Substitutions in a nanobody against a DUF6966 domain-containing protein

Target, a DUF6966 domain-containing protein from Hyphomicrobiales: MPLHPDILRFASALRELETHLCANDAPHWAHHIARCAASIEQSDYYGVERFLGLFGGMGSLNDLILHRNGQMLTTENDELRTLLTRSYEMADALRRERL

Starting nanobody, numbered sequentially along its chain: QVQLQESGGGLVQAGGSLRLSCAASGITISNKAMAWYRQTPGKQRERIAIIFPGGTTFYVDSVKGRFTISRDDAKNTMYLQMNSLIPEDTAVYYCNLIVTRGGTATQFWGRGTQVTVSS

This is the structural model for those sequences.
């Protein structure tokens, strides 16, 4: 069965986030995102709750700062904030609407 | 064998335009992120633009509004349209392809193309 367009957009956003994390030395977080994306692509809404569950408390995805060679990345962290905010808003909307 | 080949570089006067191309072979670029980097002698390579499979783009402030990254997946090619060029844009420009698999990434690089902006 084809996925709802909103689900497809969310899955795509998660795959973009996964790619950014992989490219910027955050493989543990990238693996968590990949699992969320895979669930969503298979119409398993647990992927939405799994993703939202990554945001909570100290050391959560919301606290992640990308570094390279011990130095904080300015541009890549700004990009990370954009990707995280976009993905979070999509996930939160899906949870509220129960698609 | 994955290969990335840049083209379209050259000498241009300040205020002019160039369009760079990066043709990929041995791999399809669909579903993969691609980026343009540039490097001047004695400095670290800088990523100036990136395009994701879903169409999301990011630019560094120094090129925002002047450069446009784009892709044509059917031609397996990425582009960089460079407008309003200034001498500070003089650099070797490199194509970068990011292949993500299960939360890990492999990066491929082109050999680079020289862009020289004269005053």
């Amino acid at each position: 069965m084809p996925l709802h367009p909103d689900i497809l957009r969310f899955a795509s956003a998660l795959r973009e986030l996964e790619t950014h994390l992989c490219a910027n030395d955050a493989p543990h977080w990238a693996h968590h995102i990949a699992r969320c994306a895979a669930s969503i692509e298979q119409s398993d809404y647990y992927g939405v709750e799994r993703f939202l569950g990554l945001f909570g408390g100290m050391g959560s995805l919301n606290d992640l700062i990308l570094h390279r060679n011990g130095q904080m990345l300015t541009t890549e962290n700004d990009e990370l904030r954009t990707l995280l905010t976009r993905s979070y808003e999509m996930a939160d909307a899906l949870r509220r609407e129960r698609l | 064998q994955v290969q990335l080949q840049e083209s379209g570089g050259g000498l241009v006067q300040a205020g002019g335009s160039l369009r760079l191309s990066c043709a990929a072979s041995g791999i399809t670029i669909s579903n993969k992120a691609m980026a343009w980097y540039r490097q001047t002698p004695g400095k670290q390579r800088e990523r100036i633009a990136i395009i994701f499979p879903g169409g999301t783009t990011f630019y560094v402030d120094s090129v925002k509004g002047r450069f446009t990254i784009s892709r044509d997946d059917a031609k397996n090619t990425m582009y960089l349209q460079m407008n309003s060029l200034i001498p500070e844009d003089t650099a070797v420009y490199y194509c970068n392809l990011i292949v993500t698999r299960g939360g890990t990434a492999t990066q491929f690089w082109g050999r680079g193309t020289q862009v020289t902006v004269s005053s």

All structures, and every verdict on whether a substitution strengthens, weakens or maintains binding, come from computation rather than measurement.

1. What does F52H/G103R, in CDR2 and CDR3 respectively, do to the starting nanobody? Result: Predicted affinity falls. The binder's F52 lies against target E16 and H20, whereas the smaller, more polar histidine keeps only E16. G103 grazes target C22, P27 and A30, while arginine rests against P27 and H31. The binder also shifts, and its I98 leaves target A23. Either substitution could be responsible, and the starting sequence remains the working design.

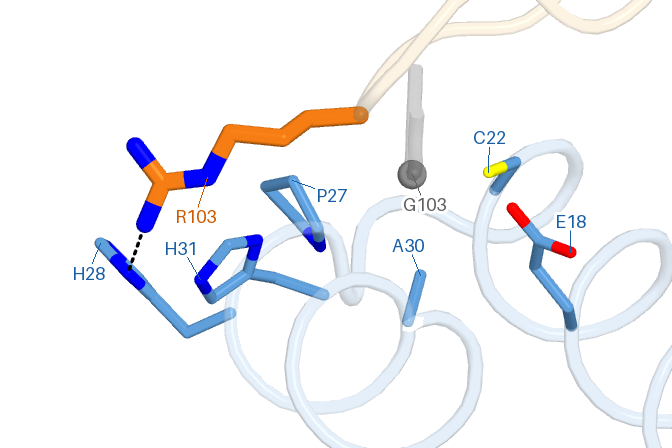
G103R near target C22, P27, A30 and H31, with old side chains in gray, new ones in orange and target residues in blue. Only one of the repeated predictions is pictured each time, with dashes for its possible hydrogen bonds; the discussion ignores those that don't recur across predictions.

2. How does the CDR3 mutant T100N/Q107I fare? Result: The calculation strongly disfavors it. In the working design, T100 sits against target C22, and Q107 has no lasting contact. The mutant cannot be placed reliably on the target. Losing threonine's methyl group may spoil the fit at C22, but the two substitutions are not separated.

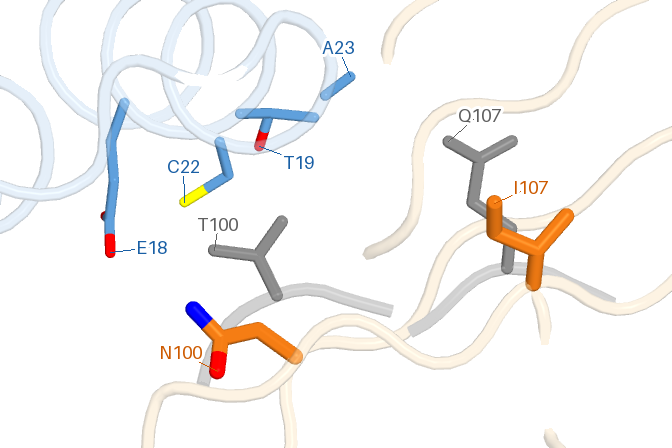
T100N/Q107I overlaid on the earlier pose, near target E18, T19, C22 and A23.

3. What follows from P53S/G103P, which removes a proline from CDR2 and adds one to CDR3? Result: Predicted affinity rises. S53, like the proline before it, only brushes target E16, but P103 settles against target P27, which glycine merely skims. The pose shifts, giving the binder's T56 a backbone hydrogen bond to E16 and bringing its A105 against target A23. Altered loop flexibility may improve the seating, though neither substitution can be credited alone. Both enter the working design.

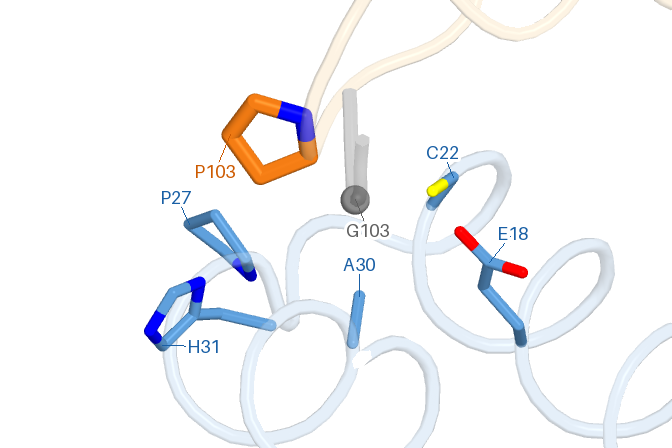
G103P near target E18, C22, P27, A30 and H31.

4. What is the effect of G54D in CDR2? Result: Predicted affinity falls sharply. The backbone of G54 hydrogen-bonds to target E16, and with aspartate no dependable binding arrangement emerges. A carboxylate beside that glutamate would be repelled, and the loop may also need a backbone shape that glycine adopts most easily.

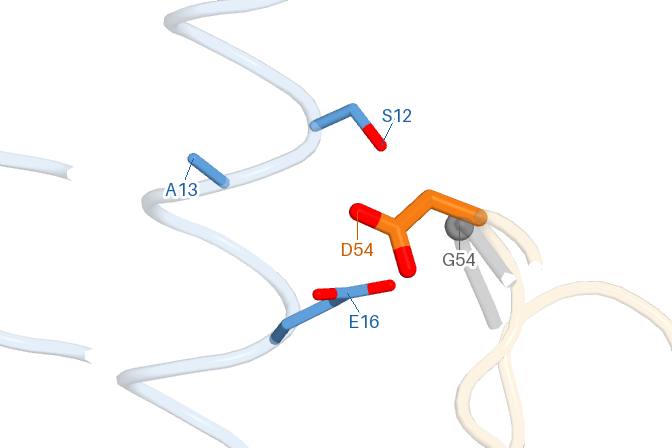
G54D overlaid on the earlier pose, near target S12, A13 and E16.

5. How does G55Q/T56H, further along CDR2, compare? Result: It is heavily disfavored by the calculation. The binder's G55 and T56 both make backbone hydrogen bonds to target E16, and the T56 side chain bonds to target E16 and R86. The mutant's position on the target is uncertain. Larger side chains plausibly disrupt this compact network, although either substitution might suffice.

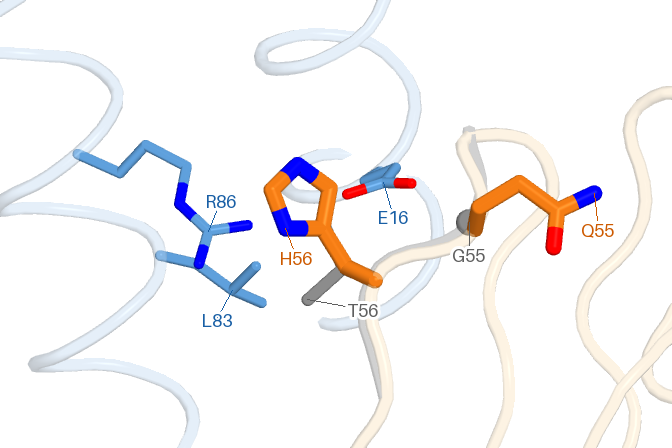
G55Q/T56H overlaid on the earlier pose, near target E16, L83 and R86.

6. What happens with F52Y in CDR2? Result: The calculation favors it. In the working design, F52 lies against target E16, T19 and H20. Tyrosine preserves all of this and adds a hydrogen bond to H20. The likely advantage is a hydroxyl that finds a polar partner while the ring keeps its fit. Y52 is carried forward.

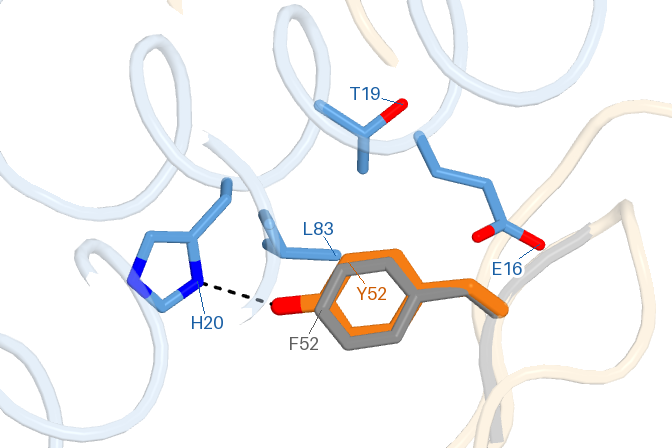
F52Y near target E16, T19, H20 and L83.

7. What does Y52L/A105G, spanning CDR2 and CDR3, do? Result: Predicted affinity drops steeply, and the model finds no trustworthy placement. Leucine lacks the ring that Y52 sets against target E16, T19 and H20, as well as its hydroxyl. Glycine removes the methyl group with which A105 meets target C22 and A23. Either loss could matter.

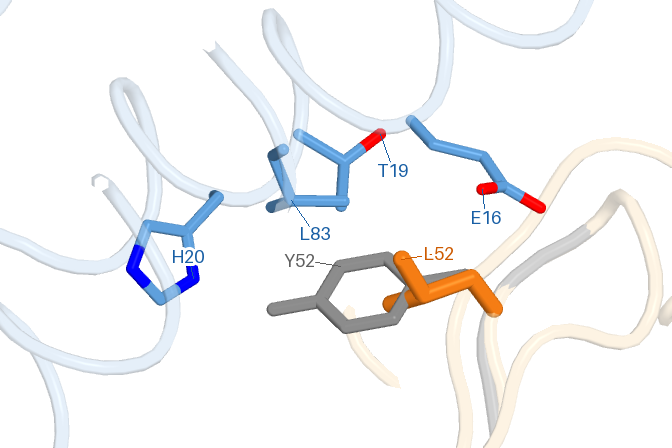
Y52L overlaid on the earlier pose, near target E16, T19, H20 and L83.

8. How does G102D/P103G in CDR3 fare? Result: Predicted affinity rises. G102 only skims target E18 and C22, whereas D102 makes a backbone hydrogen bond to target H31. Returning position 103 to glycine trades the contact with target P27 for a backbone hydrogen bond to E18. The pair may let the loop turn its backbone toward these partners, so the gain need not come from aspartate's charge. The working design now carries Y52, S53 and D102, with G103 restored.

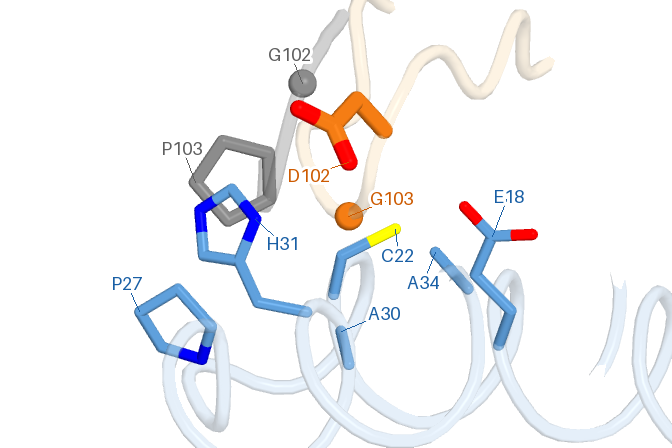
G102D/P103G near target E18, C22, P27, A30, H31 and A34.

9. What comes of Y52L/D102G? Result: The calculation disfavors it by a wide margin and yields no convincing complex. The substitutions replace both the CDR2 tyrosine bonded to target H20 and the CDR3 residue whose backbone bonds to target H31. Leucine at 52 is shared with mutant 7, which casts suspicion on it without isolating it.

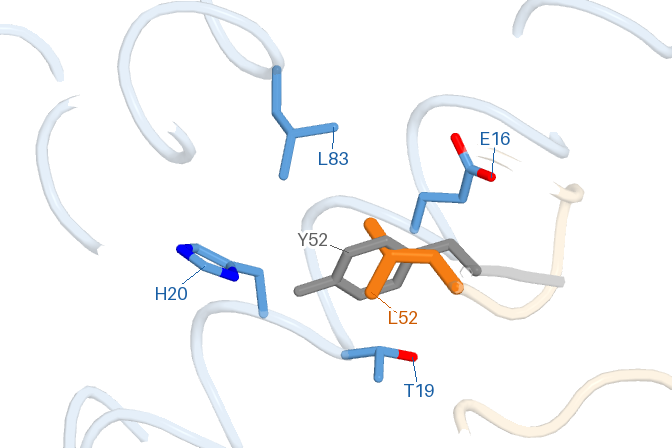
Y52L near target E16, T19, H20 and L83.

10. What is the effect of F58W in CDR2? Result: Predicted affinity is much lower. F58 nestles against target E79, T82 and L83, but tryptophan retains only E79. The binder's G55 and T56 also lose their backbone hydrogen bonds to target E16. The larger ring system probably fits this helical surface poorly and displaces the neighboring loop.

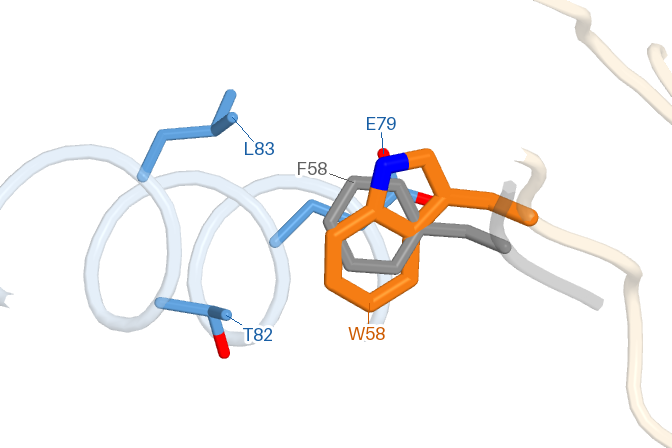
F58W near target E79, T82 and L83.

11. How does Y52Q/G103L, in CDR2 and CDR3, compare? Result: It is strongly disfavored by the calculation, with no well-defined bound position. Glutamine can form hydrogen bonds but lacks the flat face that Y52 offers target E16, T19 and H20. Leucine may hinder the backbone bond from G103 to target E18. Their separate effects are unknown.

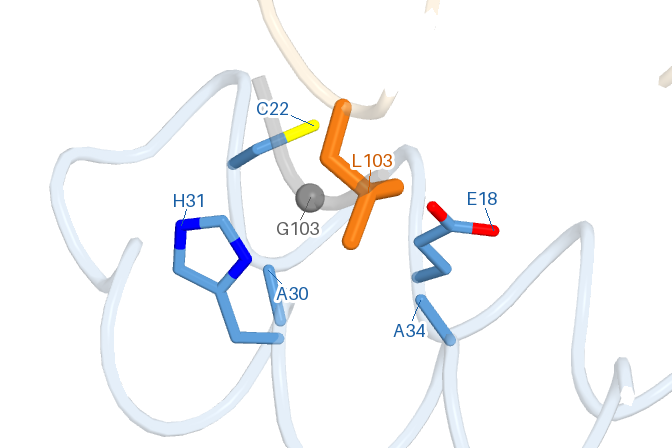
G103L overlaid on the earlier pose, near target E18, C22, A30, H31 and A34.

12. What happens with F58Y? Result: Predicted affinity falls a long way. Tyrosine stays against target E79 but loses phenylalanine's contacts with T82 and L83. The binder's T56 also gives up its backbone bond to target E16 and its bond to target R86. The hydroxyl that suits position 52 seems to lack room or a suitable partner here.

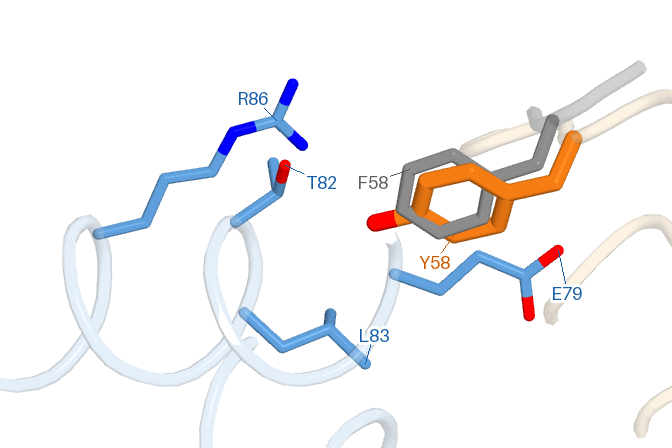
F58Y near target E79, T82, L83 and R86.

13. What does Y52W do? Result: The calculation strongly disfavors it and cannot settle on a bound arrangement. Tryptophan is aromatic and can donate a hydrogen bond, but it is bulkier than tyrosine and holds its donor elsewhere. The site at target E16, T19 and H20 therefore appears to demand a particular ring size and shape.

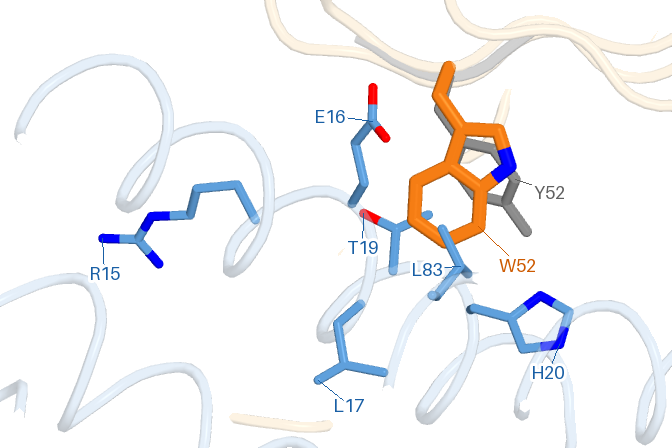
Y52W overlaid on the earlier pose, near target R15, E16, T19, H20 and L83.

14. How does Y52A/D102E fare? Result: There is a large fall in predicted affinity, and the docking is unreliable. Alanine removes the CDR2 ring that covers target E16, T19 and H20. Glutamate keeps the charge of D102, whose bond to target H31 uses the backbone. The missing ring is the likelier cause, though the pairing leaves that unproven.

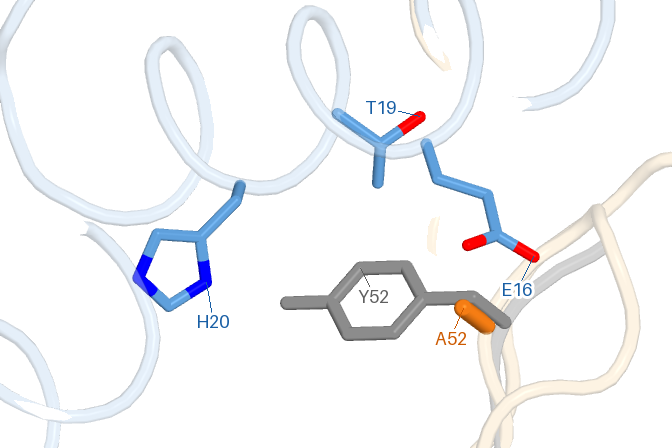
Y52A overlaid on the earlier pose, near target E16, T19 and H20.

15. What follows from F58R/A105W, in CDR2 and CDR3? Result: The mutant is heavily disfavored by the calculation, and its placement is doubtful. Arginine might pair with target E79, but it is a poor substitute for the phenyl ring against T82 and L83. Tryptophan may be too bulky where A105 meets target C22. Neither explanation is tested separately.

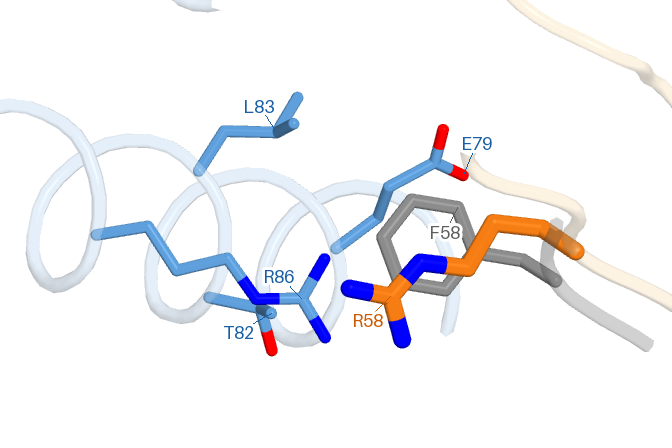
F58R near target E79, T82, L83 and R86.

16. What is the effect of F58L? Result: Predicted affinity declines sharply. Leucine is hydrophobic, yet it touches only target E79, giving up T82 and L83. Together with the tryptophan and tyrosine mutants, this suggests that the patch selects for phenylalanine's shape as well as its nonpolar character.

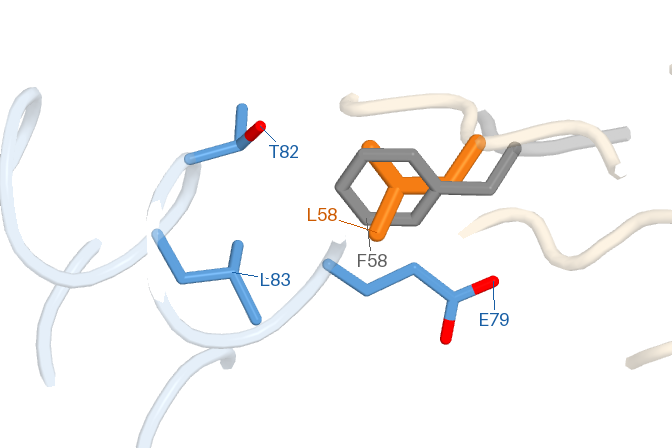
F58L near target E79, T82 and L83.

17. How does T56N/F58L in CDR2 compare with the working design? Result: Predicted affinity is far lower. N56 touches and hydrogen-bonds to target E16, but lacks threonine's backbone bond to it and the link to target R86. L58 lies against target T75 and E79, away from T82 and L83. The binder's G54 and G55 also lose their backbone bonds to E16. Since F58L is strongly disfavored alone, asparagine's own cost is unclear.

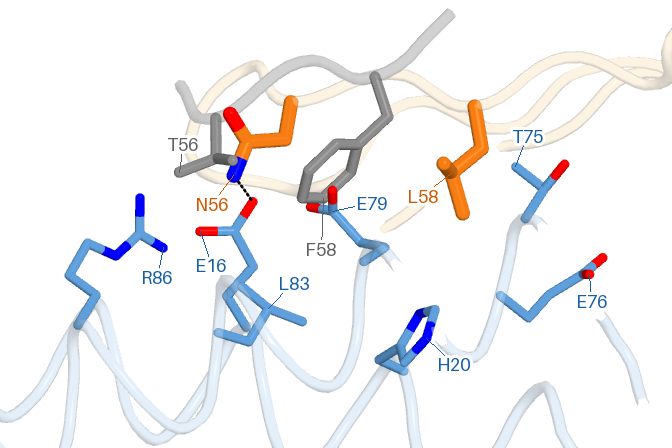
T56N/F58L near target E16, T75, E79, L83 and R86.

18. What happens with Y52S? Result: The calculation disfavors it strongly, leaving the bound position unresolved. Serine keeps a hydroxyl but is probably too short to reach target H20 as tyrosine does, and it has no ring to lay against E16 and T19. A hydroxyl alone does not appear to be enough.

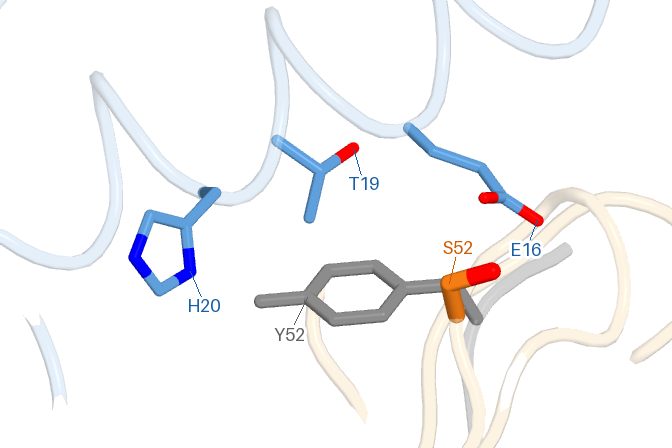
Y52S overlaid on the earlier pose, near target E16, T19 and H20.

19. What does I98L in CDR3 do? Result: Predicted affinity is essentially unchanged. Isoleucine rests against target T19, and leucine against A23, about a helical turn away. One modest hydrophobic contact seems to replace another, and the working design keeps I98.

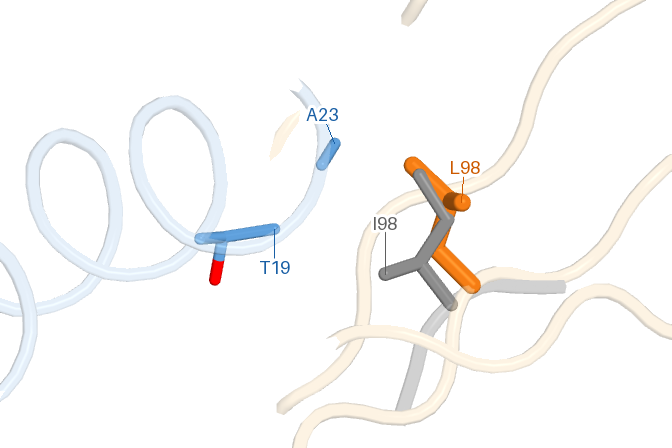
I98L near target T19 and A23.

The best design overall is mutant 8, which differs from the start by F52Y/P53S/G102D. Its predicted affinity is much higher than the starting nanobody's, and its interface is modelled with confidence.

Final nanobody: QVQLQESGGGLVQAGGSLRLSCAASGITISNKAMAWYRQTPGKQRERIAIIYSGGTTFYVDSVKGRFTISRDDAKNTMYLQMNSLIPEDTAVYYCNLIVTRDGTATQFWGRGTQVTVSS

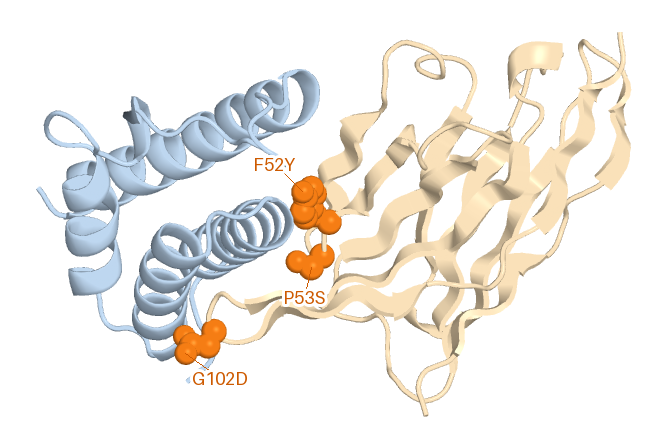
The final complex, with the target in pale blue, the binder in pale orange and side chains that differ from the start as orange spheres.

For this target, the predictions favor a closely fitted CDR2. Binder position 52 does best with tyrosine, whose ring lies against target E16, T19 and H20 while it hydrogen-bonds to H20. Position 58 favors phenylalanine against target E79, T82 and L83. Between them, G54, G55 and T56 present their backbones to target E16, and the threonine hydroxyl links E16 and R86. The binder's framework R47, never varied, adds a salt bridge to target E79.

In CDR3, the favored design has D102 and G103 making backbone hydrogen bonds to target H31 and E18. T100 contacts target E18, T19 and C22 and hydrogen-bonds to T19, while the small A105 meets C22. Position 98 accepts isoleucine or leucine.

The calculations argue against tryptophan or serine at binder position 52, aspartate at 54, and tryptophan, tyrosine or leucine at 58. They also discourage other replacements at 52 and substitutions at 55, 56, 100 and 105, although that evidence comes only from paired substitutions.